# Fitting an antibody to a DUF721 protein

The surface this antibody Fv covers is mostly helical and rich in charged side chains, with short strands alongside. It belongs to a DUF721 domain-containing protein from a Planctomycetota bacterium.

Target: MDSSRHGNPVLVREYISRLLHQRGWTRTSEYRAVFSAWERTIPESIAKRSKPVSFRSGRLIVVVSSAPLLDELRCFRSSEFLNLLNSDLGSHPESRNVVVQKLVFKSA

Starting antibody: VH: EVQLVESGGGLVQPGGSLRLSCAASGFTISSKRMHWVRQAPGKGLEWVAYILASQDYASYADSVKGRFTISADTSKNTAYLQMNSLRAEDTAVYYCARFVVDFYSDVLKAYWGQGTLVTVSS VL: DIQMTQSPSSLSASVGDRVTITCRASQSVYSDLAWYQQKPGKAPKLLIYSASSLQSGVPSRFSGSGSGTDFTLTISSLQPEDFATYYCQQDASTLLTFGQGTKVEIK

Predicted structure:
Amino acid sequence: MDSSRHGNPVLVREYISRLLHQRGWTRTSEYRAVFSAWERTIPESIAKRSKPVSFRSGRLIVVVSSAPLLDELRCFRSSEFLNLLNSDLGSHPESRNVVVQKLVFKSA
Amino acid sequence: EVQLVESGGGLVQPGGSLRLSCAASGFTISSKRMHWVRQAPGKGLEWVAYILASQDYASYADSVKGRFTISADTSKNTAYLQMNSLRAEDTAVYYCARFVVDFYSDVLKAYWGQGTLVTVSS
Amino acid sequence: DIQMTQSPSSLSASVGDRVTITCRASQSVYSDLAWYQQKPGKAPKLLIYSASSLQSGVPSRFSGSGSGTDFTLTISSLQPEDFATYYCQQDASTLLTFGQGTKVEIK
Repeated sequence: MDSSRHGNPVLVREYISRLLHQRGWTRTSEYRAVFSAWERTIPESIAKRSKPVSFRSGRLIVVVSSAPLLDELRCFRSSEFLNLLNSDLGSHPESRNVVVQKLVFKSA
Repeated sequence: EVQLVESGGGLVQPGGSLRLSCAASGFTISSKRMHWVRQAPGKGLEWVAYILASQDYASYADSVKGRFTISADTSKNTAYLQMNSLRAEDTAVYYCARFVVDFYSDVLKAYWGQGTLVTVSS
Repeated sequence: DIQMTQSPSSLSASVGDRVTITCRASQSVYSDLAWYQQKPGKAPKLLIYSASSLQSGVPSRFSGSGSGTDFTLTISSLQPEDFATYYCQQDASTLLTFGQGTKVEIK
């Protein structure tokens, strides 16, 4: 009659779901969170002229539309933008454990 | 063709409220930032706020923070500026604006509405 | 906030004159600087973006120069339709700021 305490399928499903979140869906959520933080926090001139394309192992790759902009970003603004991104990620509950360790800018 | 059309301006008493609308056509408002900029009579341009509708995220100038709320209804392709606790210094023409870059050509285009006048006066 | 200071606040000039307007930022805005023209009762019109790039459809008598903190808008030969107020605007930060404007009047 009541077997909910022995071999409960709900507990197995919750465990499997948690594993999937940690392995695949967590990685998917991380790059989406980082890409969204880029769009929220990066200065207007940069946000509209750049595309984040990859986030792996703490490394965010951003493609930019012009060589002068690329030089501005590489030479002067990487630390500023890391601080902006990580402050924004830390202020949202869904991304508090996500950290961008390095920004890499590439030409399109 | 991209167009922005503001509406909802008018005369309101100090401490009152007003909601401005910015109806957009030729693009989807959720894709990039949408701005409000105001200009007091005989004065310069002052940035007010922007929204990134896809994330329900907004940023405000200090002068309006806590009193104004920017929002969007993507089904109507319309941004809104809810103005509460209005003061005489909020009297201005209010513009909505959008700044778009063609990523590959790096050509910028700026789109502005015609403006809507808000007068805050006894 | 990055403050933008324009000079002069107004000027009078004759048709054919070379007109120079300056804009100074309180900190580096790199080349993330735009110039707008505004006529009475109209929305601002973009002239120059990225400090020196001329917007499509804008006459070649308009030019922009500078980087960092000091920027210049030049009208090489002023025309009657150039009666307007000119604004610089930075977008190097997440908060946009404008200069206070320069009114250009024809003598």

All structures and binding effects here are computed and would need experimental confirmation. Numbering is sequential along each chain, and the parent is the best design so far.

## Heavy-chain K32W + light-chain D32N

Real talk, is this pair bad news for binding?

Prediction: Yes, binding suffers badly. In the parent, light-chain D32 forms a salt bridge with target R77, while heavy-chain K32 grazes target K48. The variant has no reliable placement, and neither substitution can be blamed alone.

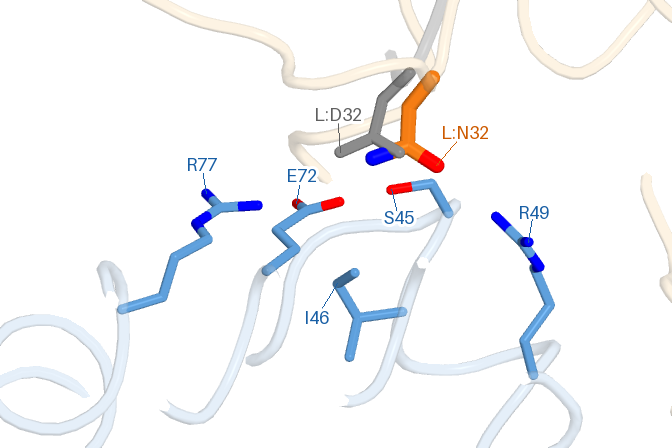
Light-chain D32N overlaid on the parent's pose near target S45, E72 and R77, with the old side chain gray, the new orange and the target blue. Only one of the repeated predictions is pictured each time, with dashes for its possible hydrogen bonds; the text goes by what most predictions agree on, which may be fewer bonds.

## Heavy-chain F103Y + light-chain S93Y

Will two tyrosines let the antibody engage more strongly?

Prediction: Yes, more strongly. Heavy-chain Y103 still lies against target R49, S50, K51 and S65, losing V63, V64 and A108 but adding a backbone hydrogen bond to S65. Light-chain Y93, like the serine, only brushes the target. Elsewhere, light-chain D32 pairs with target R49, and light-chain T94 bonds to the target's T41 backbone. Either tyrosine could be responsible, and both carry forward.

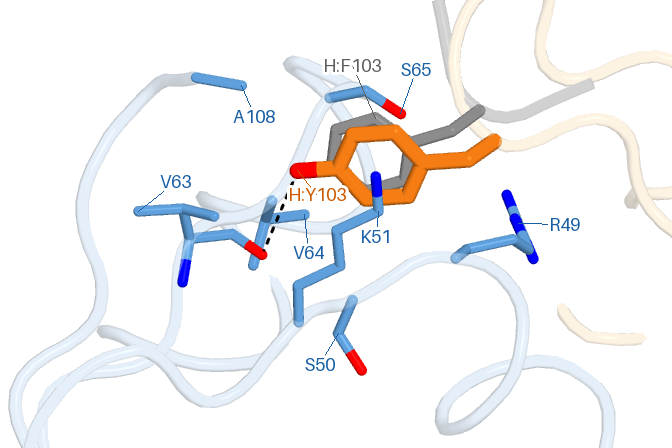
Heavy-chain F103Y beside target R49, S50, K51 and S65.

## Heavy-chain L108Y

How's binding affected by L108Y?

Prediction: Positively. The parent's leucine has no stable contact, whereas tyrosine rests against target S45 and R49 and hydrogen-bonds to R49. Its reach and hydroxyl probably suit this polar patch. This becomes the parent.

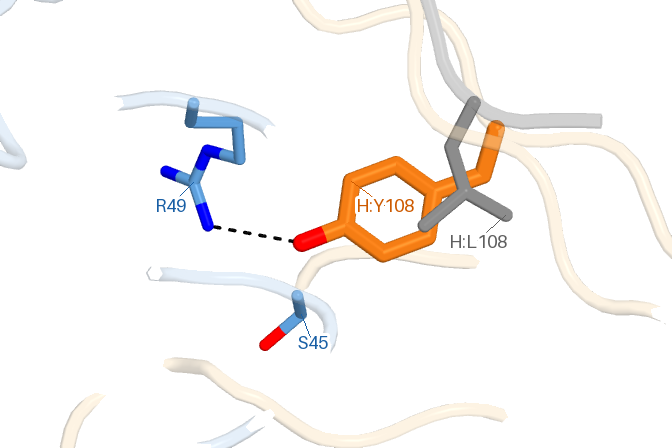
Heavy-chain L108Y beside target S45 and R49.

## Heavy-chain Y108H + light-chain Y93T

Is replacing these tyrosines bad news?

Prediction: Yes, binding falls sharply. The variant replaces heavy-chain Y108, which engages target S45 and R49, and the lightly touching light-chain Y93. No dependable complex emerges, and the two effects cannot be separated.

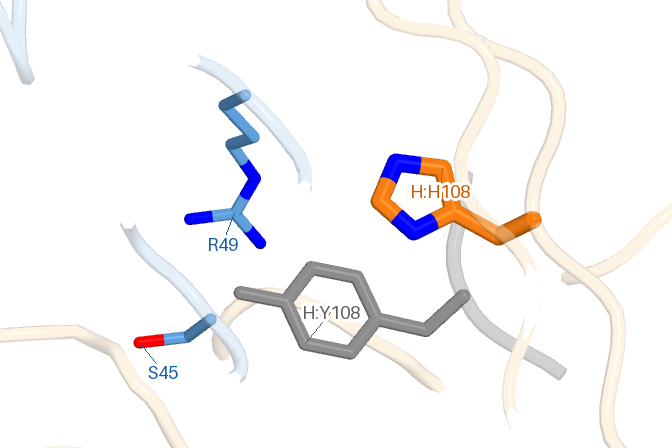
Heavy-chain Y108H with target S45 and R49.

## Light-chain Y93V

Will Y93V alone strengthen engagement?

Prediction: No, it becomes far weaker, with no convincing pose. The tyrosine only skims target P43, R77 and E80, so contacts do not explain this. Serine is tolerated in the starting design, while both valine and threonine variants fare badly, suggesting that the loop may dislike branching near its backbone.

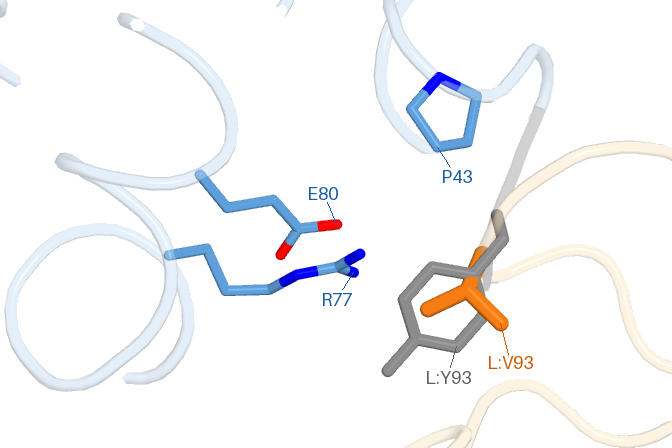
Light-chain Y93V overlaid on the parent's pose near target P43, R77 and E80.

## Heavy-chain R33Y + light-chain T94L

How does binding respond to this pair?

Prediction: Very negatively, and the antibody cannot be placed reliably. In the parent, heavy-chain R33 hydrogen-bonds to the target backbone at E39, R40 and I42, and light-chain T94 does so at T41. Tyrosine probably cannot replace arginine's several donors, and leucine has no hydroxyl, so either loss could matter.

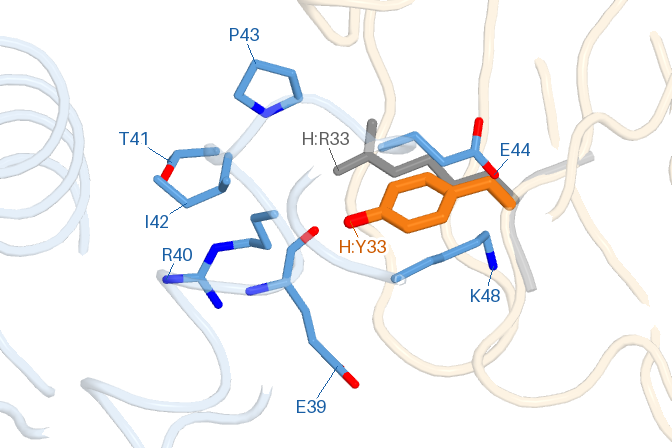
Heavy-chain R33Y overlaid on the parent's pose near target E39, R40, I42 and E44.

## Heavy-chain Y50E + Y57N

Does Y50E + Y57N spell trouble?

Prediction: Yes, binding suffers greatly, leaving no trustworthy pose. In the parent, heavy-chain Y50 bonds to the backbone of target R40 while heavy-chain Y57 leans on that residue. Smaller polar groups may make a poor substitute for these rings, even with an acid offered to the arginine.

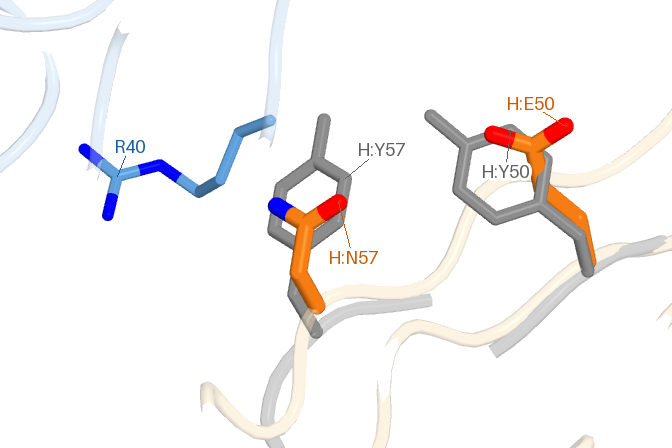
Heavy-chain Y50E + Y57N overlaid on the parent's pose near target R40.

## Heavy-chain D106G + light-chain D32S

Will replacing two aspartates give a stronger hold?

Prediction: Yes, a stronger one. Both salt bridges to target R49 disappear: heavy-chain G106 just grazes it, and light-chain S32 has no lasting contact. Heavy-chain Y108 also loses its contacts, but heavy-chain F99 gains a backbone hydrogen bond to target K48, and heavy-chain V101 settles against target S45. Relieving repulsion between light-chain D32 and target E72 may contribute, though neither substitution is isolated. Both carry forward.

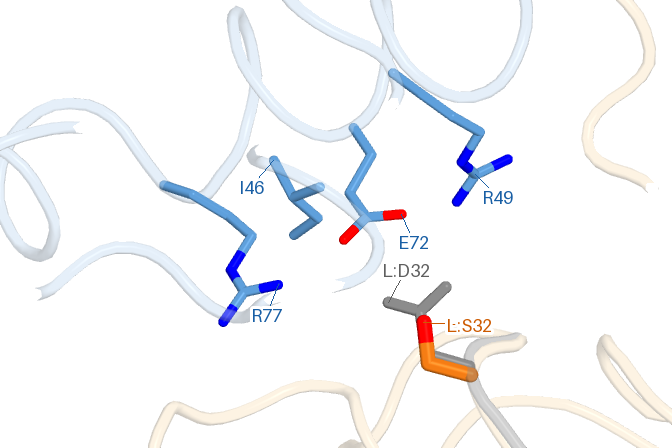
Light-chain D32S with target I46, R49, E72 and R77.

## Heavy-chain Y50W

How's binding affected by Y50W?

Prediction: It isn't, really. Tryptophan loses the hydrogen bond to the target's R40 backbone and hardly touches that residue. The bond thus seems dispensable when an aromatic ring remains. The parent keeps tyrosine.

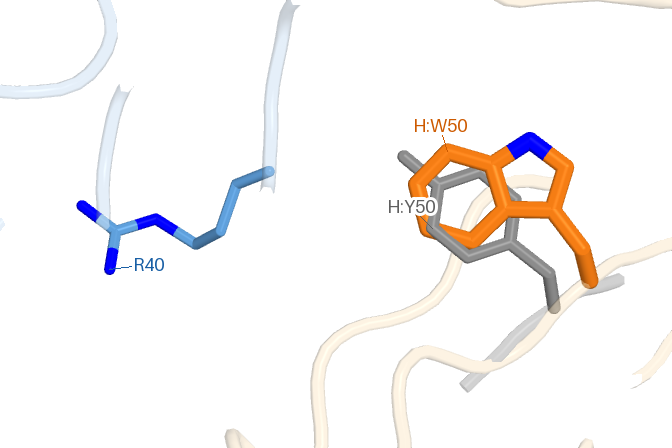
Heavy-chain Y50W beside target R40.

## Heavy-chain S31N + light-chain Y30A

Is this combination bad news for binding?

Prediction: Yes, very bad, with no settled pose. Alanine removes the light-chain ring lying against target E72, F76 and R77, whereas heavy-chain S31 only brushes target E39. The missing ring is the likelier cause, but is not tested alone.

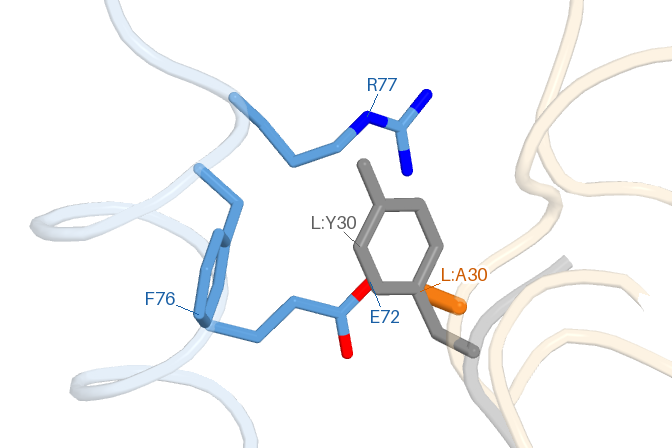
Light-chain Y30A with target E72, F76 and R77.

## Heavy-chain S31R

Will S31R let the antibody engage more strongly?

Prediction: No, less strongly. The antibody adopts a different pose: where serine grazes target E39, arginine meets target F76 and bonds to the target's C75 backbone. These new contacts apparently do not make up for the rearrangement.

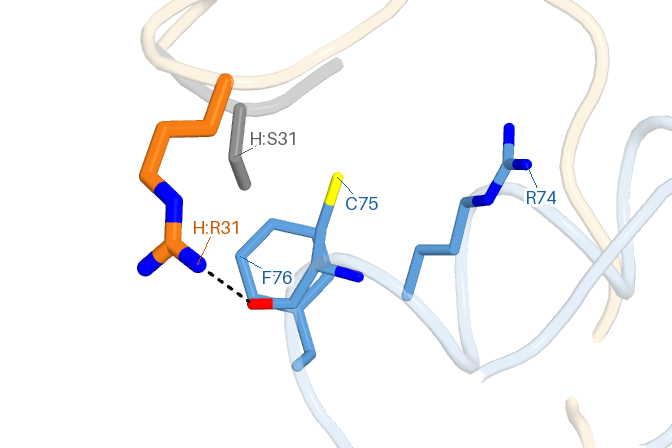
Heavy-chain S31R near target R74, C75 and F76, with the parent overlaid on the variant's pose.

## Heavy-chain K32Q + Y104S

What does K32Q + Y104S do to binding?

Prediction: It weakens it greatly. Glutamine removes a like charge near target K48, and serine loses a faint touch on target S65. Neither makes a stable contact, the pose shifts, and heavy-chain V101 leaves target S45. The old contacts alone hardly explain so large a drop.

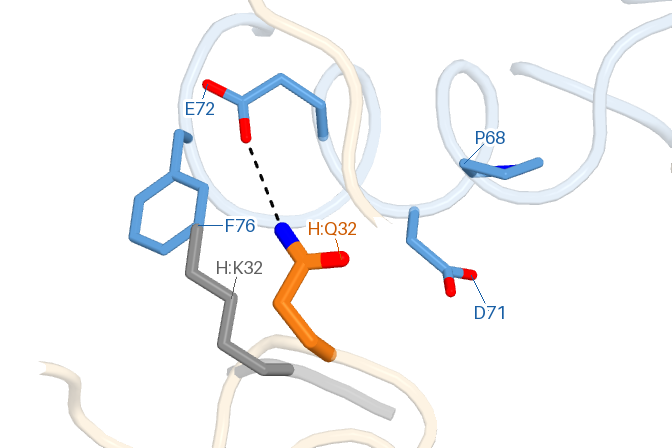
Heavy-chain K32Q near target P68, D71, E72 and F76, with the parent overlaid on the variant's pose.

## Heavy-chain F99H + Y103H

Are two histidines bad news?

Prediction: Yes, binding suffers severely. Heavy-chain H99 loses the backbone hydrogen bond to target K48, and heavy-chain H103 keeps none of tyrosine's contacts with target R49, S50, K51 and S65. Smaller, more polar rings may support this loop poorly.

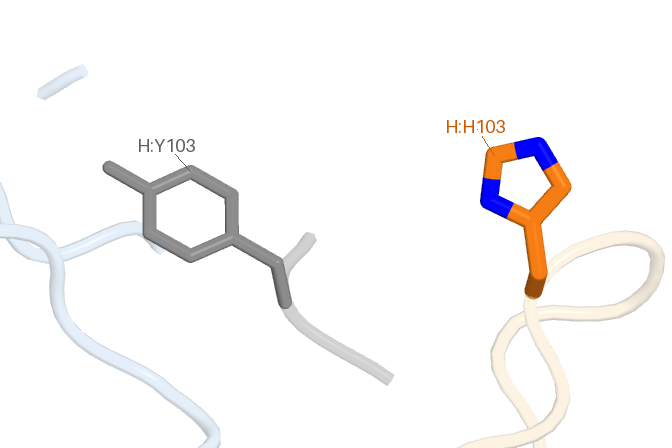
Heavy-chain Y103H, with the parent overlaid on the variant's pose and no target residue near enough to draw.

## Heavy-chain Q55I

Will Q55I tighten the hold?

Prediction: No, it loosens greatly. Glutamine hydrogen-bonds to target E39, R40 and the S36 backbone, while isoleucine merely rests against R40. Heavy-chain L52 also loses its packing there. This site probably needs the amide's ability to both donate and accept hydrogen bonds.

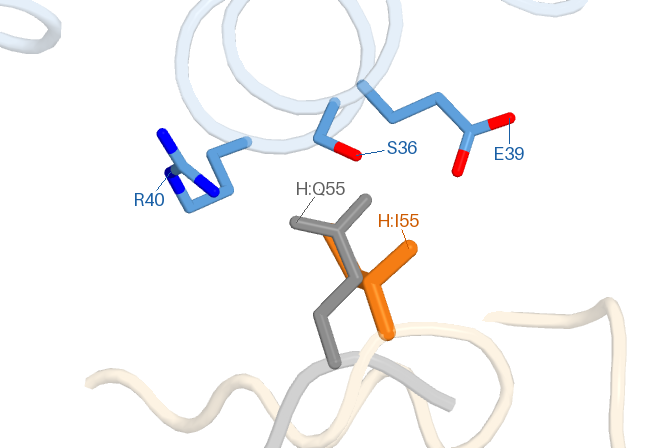
Heavy-chain Q55I beside target S36, E39 and R40.

## Heavy-chain Y50R

How's binding affected by Y50R?

Prediction: Negatively. Arginine keeps the bond to the target's R40 backbone, but despite new polar contacts elsewhere, heavy-chain F99 and V101 lose their links to target K48 and S45. Since tryptophan is tolerated without that bond, an uncharged ring seems more important.

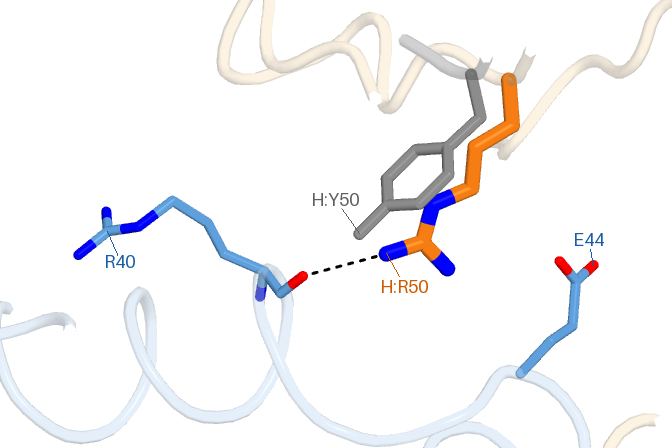
Heavy-chain Y50R beside target R40 and E44.

## Heavy-chain V100L + Y103M

Does V100L + Y103M hurt binding?

Prediction: Yes, greatly. Heavy-chain L100 grazes target E72 instead of K48. Heavy-chain M103 abandons tyrosine's site for target I46, L69, E72, L73 and F76, with a backbone hydrogen bond to S45. This more hydrophobic patch apparently cannot compensate, though either substitution may drive the move.

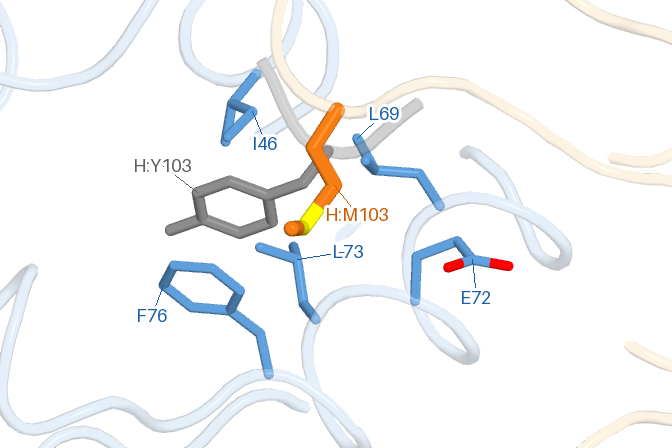
Heavy-chain Y103M near target I46, L69, L73 and F76, with the parent overlaid on the variant's pose.

## Heavy-chain Y57A + D102V

Will Y57A + D102V strengthen engagement?

Prediction: No, it becomes far weaker. Alanine still touches target R40, while valine loses aspartate's glancing contact with target R49. Among other rearrangements, heavy-chain L52 leaves target R40. Poorer enclosure of that arginine may matter, but so may the valine.

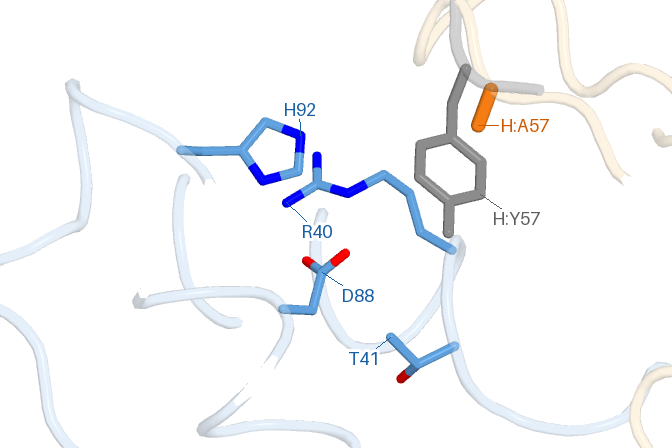
Heavy-chain Y57A with target R40, T41, D88 and H92.

## Heavy-chain Y57F

How does Y57F change binding?

Prediction: Hardly at all. Phenylalanine lies against target R40 as tyrosine does, suggesting that the hydroxyl adds little. The parent stays.

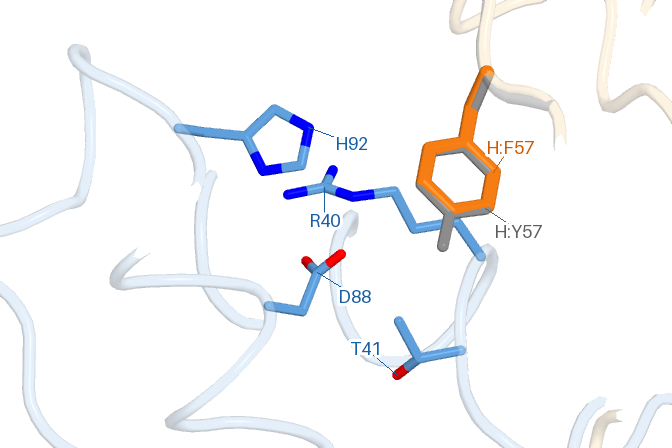
Heavy-chain Y57F with target R40, T41, D88 and H92.

## What does this target want?

The best design carries heavy-chain F103Y + D106G + L108Y and light-chain D32S + S93Y, and is predicted to bind far better than the start.

Its sequence: VH: EVQLVESGGGLVQPGGSLRLSCAASGFTISSKRMHWVRQAPGKGLEWVAYILASQDYASYADSVKGRFTISADTSKNTAYLQMNSLRAEDTAVYYCARFVVDYYSGVYKAYWGQGTLVTVSS VL: DIQMTQSPSSLSASVGDRVTITCRASQSVYSSLAWYQQKPGKAPKLLIYSASSLQSGVPSRFSGSGSGTDFTLTISSLQPEDFATYYCQQDAYTLLTFGQGTKVEIK

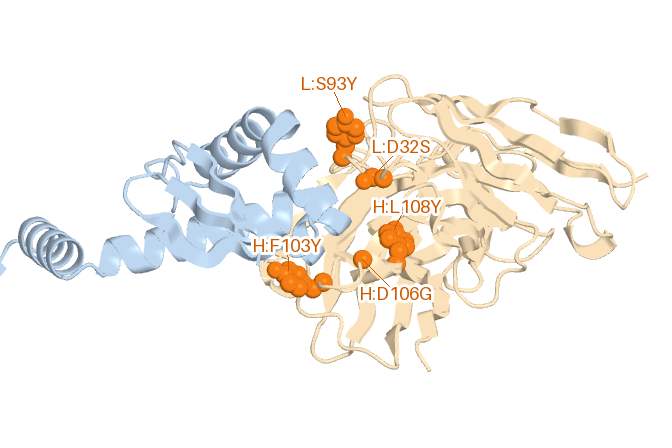
The final complex, with the target pale blue, the antibody pale orange and side chains that differ from the start as orange spheres.

Around target S36 to E44, the predictions favor hydrogen bonding flanked by uncharged rings. On the heavy chain, that means glutamine at 55, tyrosine or tryptophan at 50, tyrosine or phenylalanine at 57, and probably arginine at 33.

They also favor heavy-chain Y103 against target R49 to K51 and S65, and light-chain Y30 against target E72, F76 and R77, though both rest on paired substitutions. Light-chain Y93, which finally lies against target E80, is much preferred to valine. Heavy-chain Y108 helps when introduced, although its contacts later fade. Near target R49, small neutral residues at heavy-chain 106 and light-chain 32 together do better than two acids.

The predictions argue against arginine at heavy-chain 31 or 50, isoleucine at heavy-chain 55, and probably branching near the backbone at light-chain 93. They favor preserving the pose over collecting new contacts that displace it.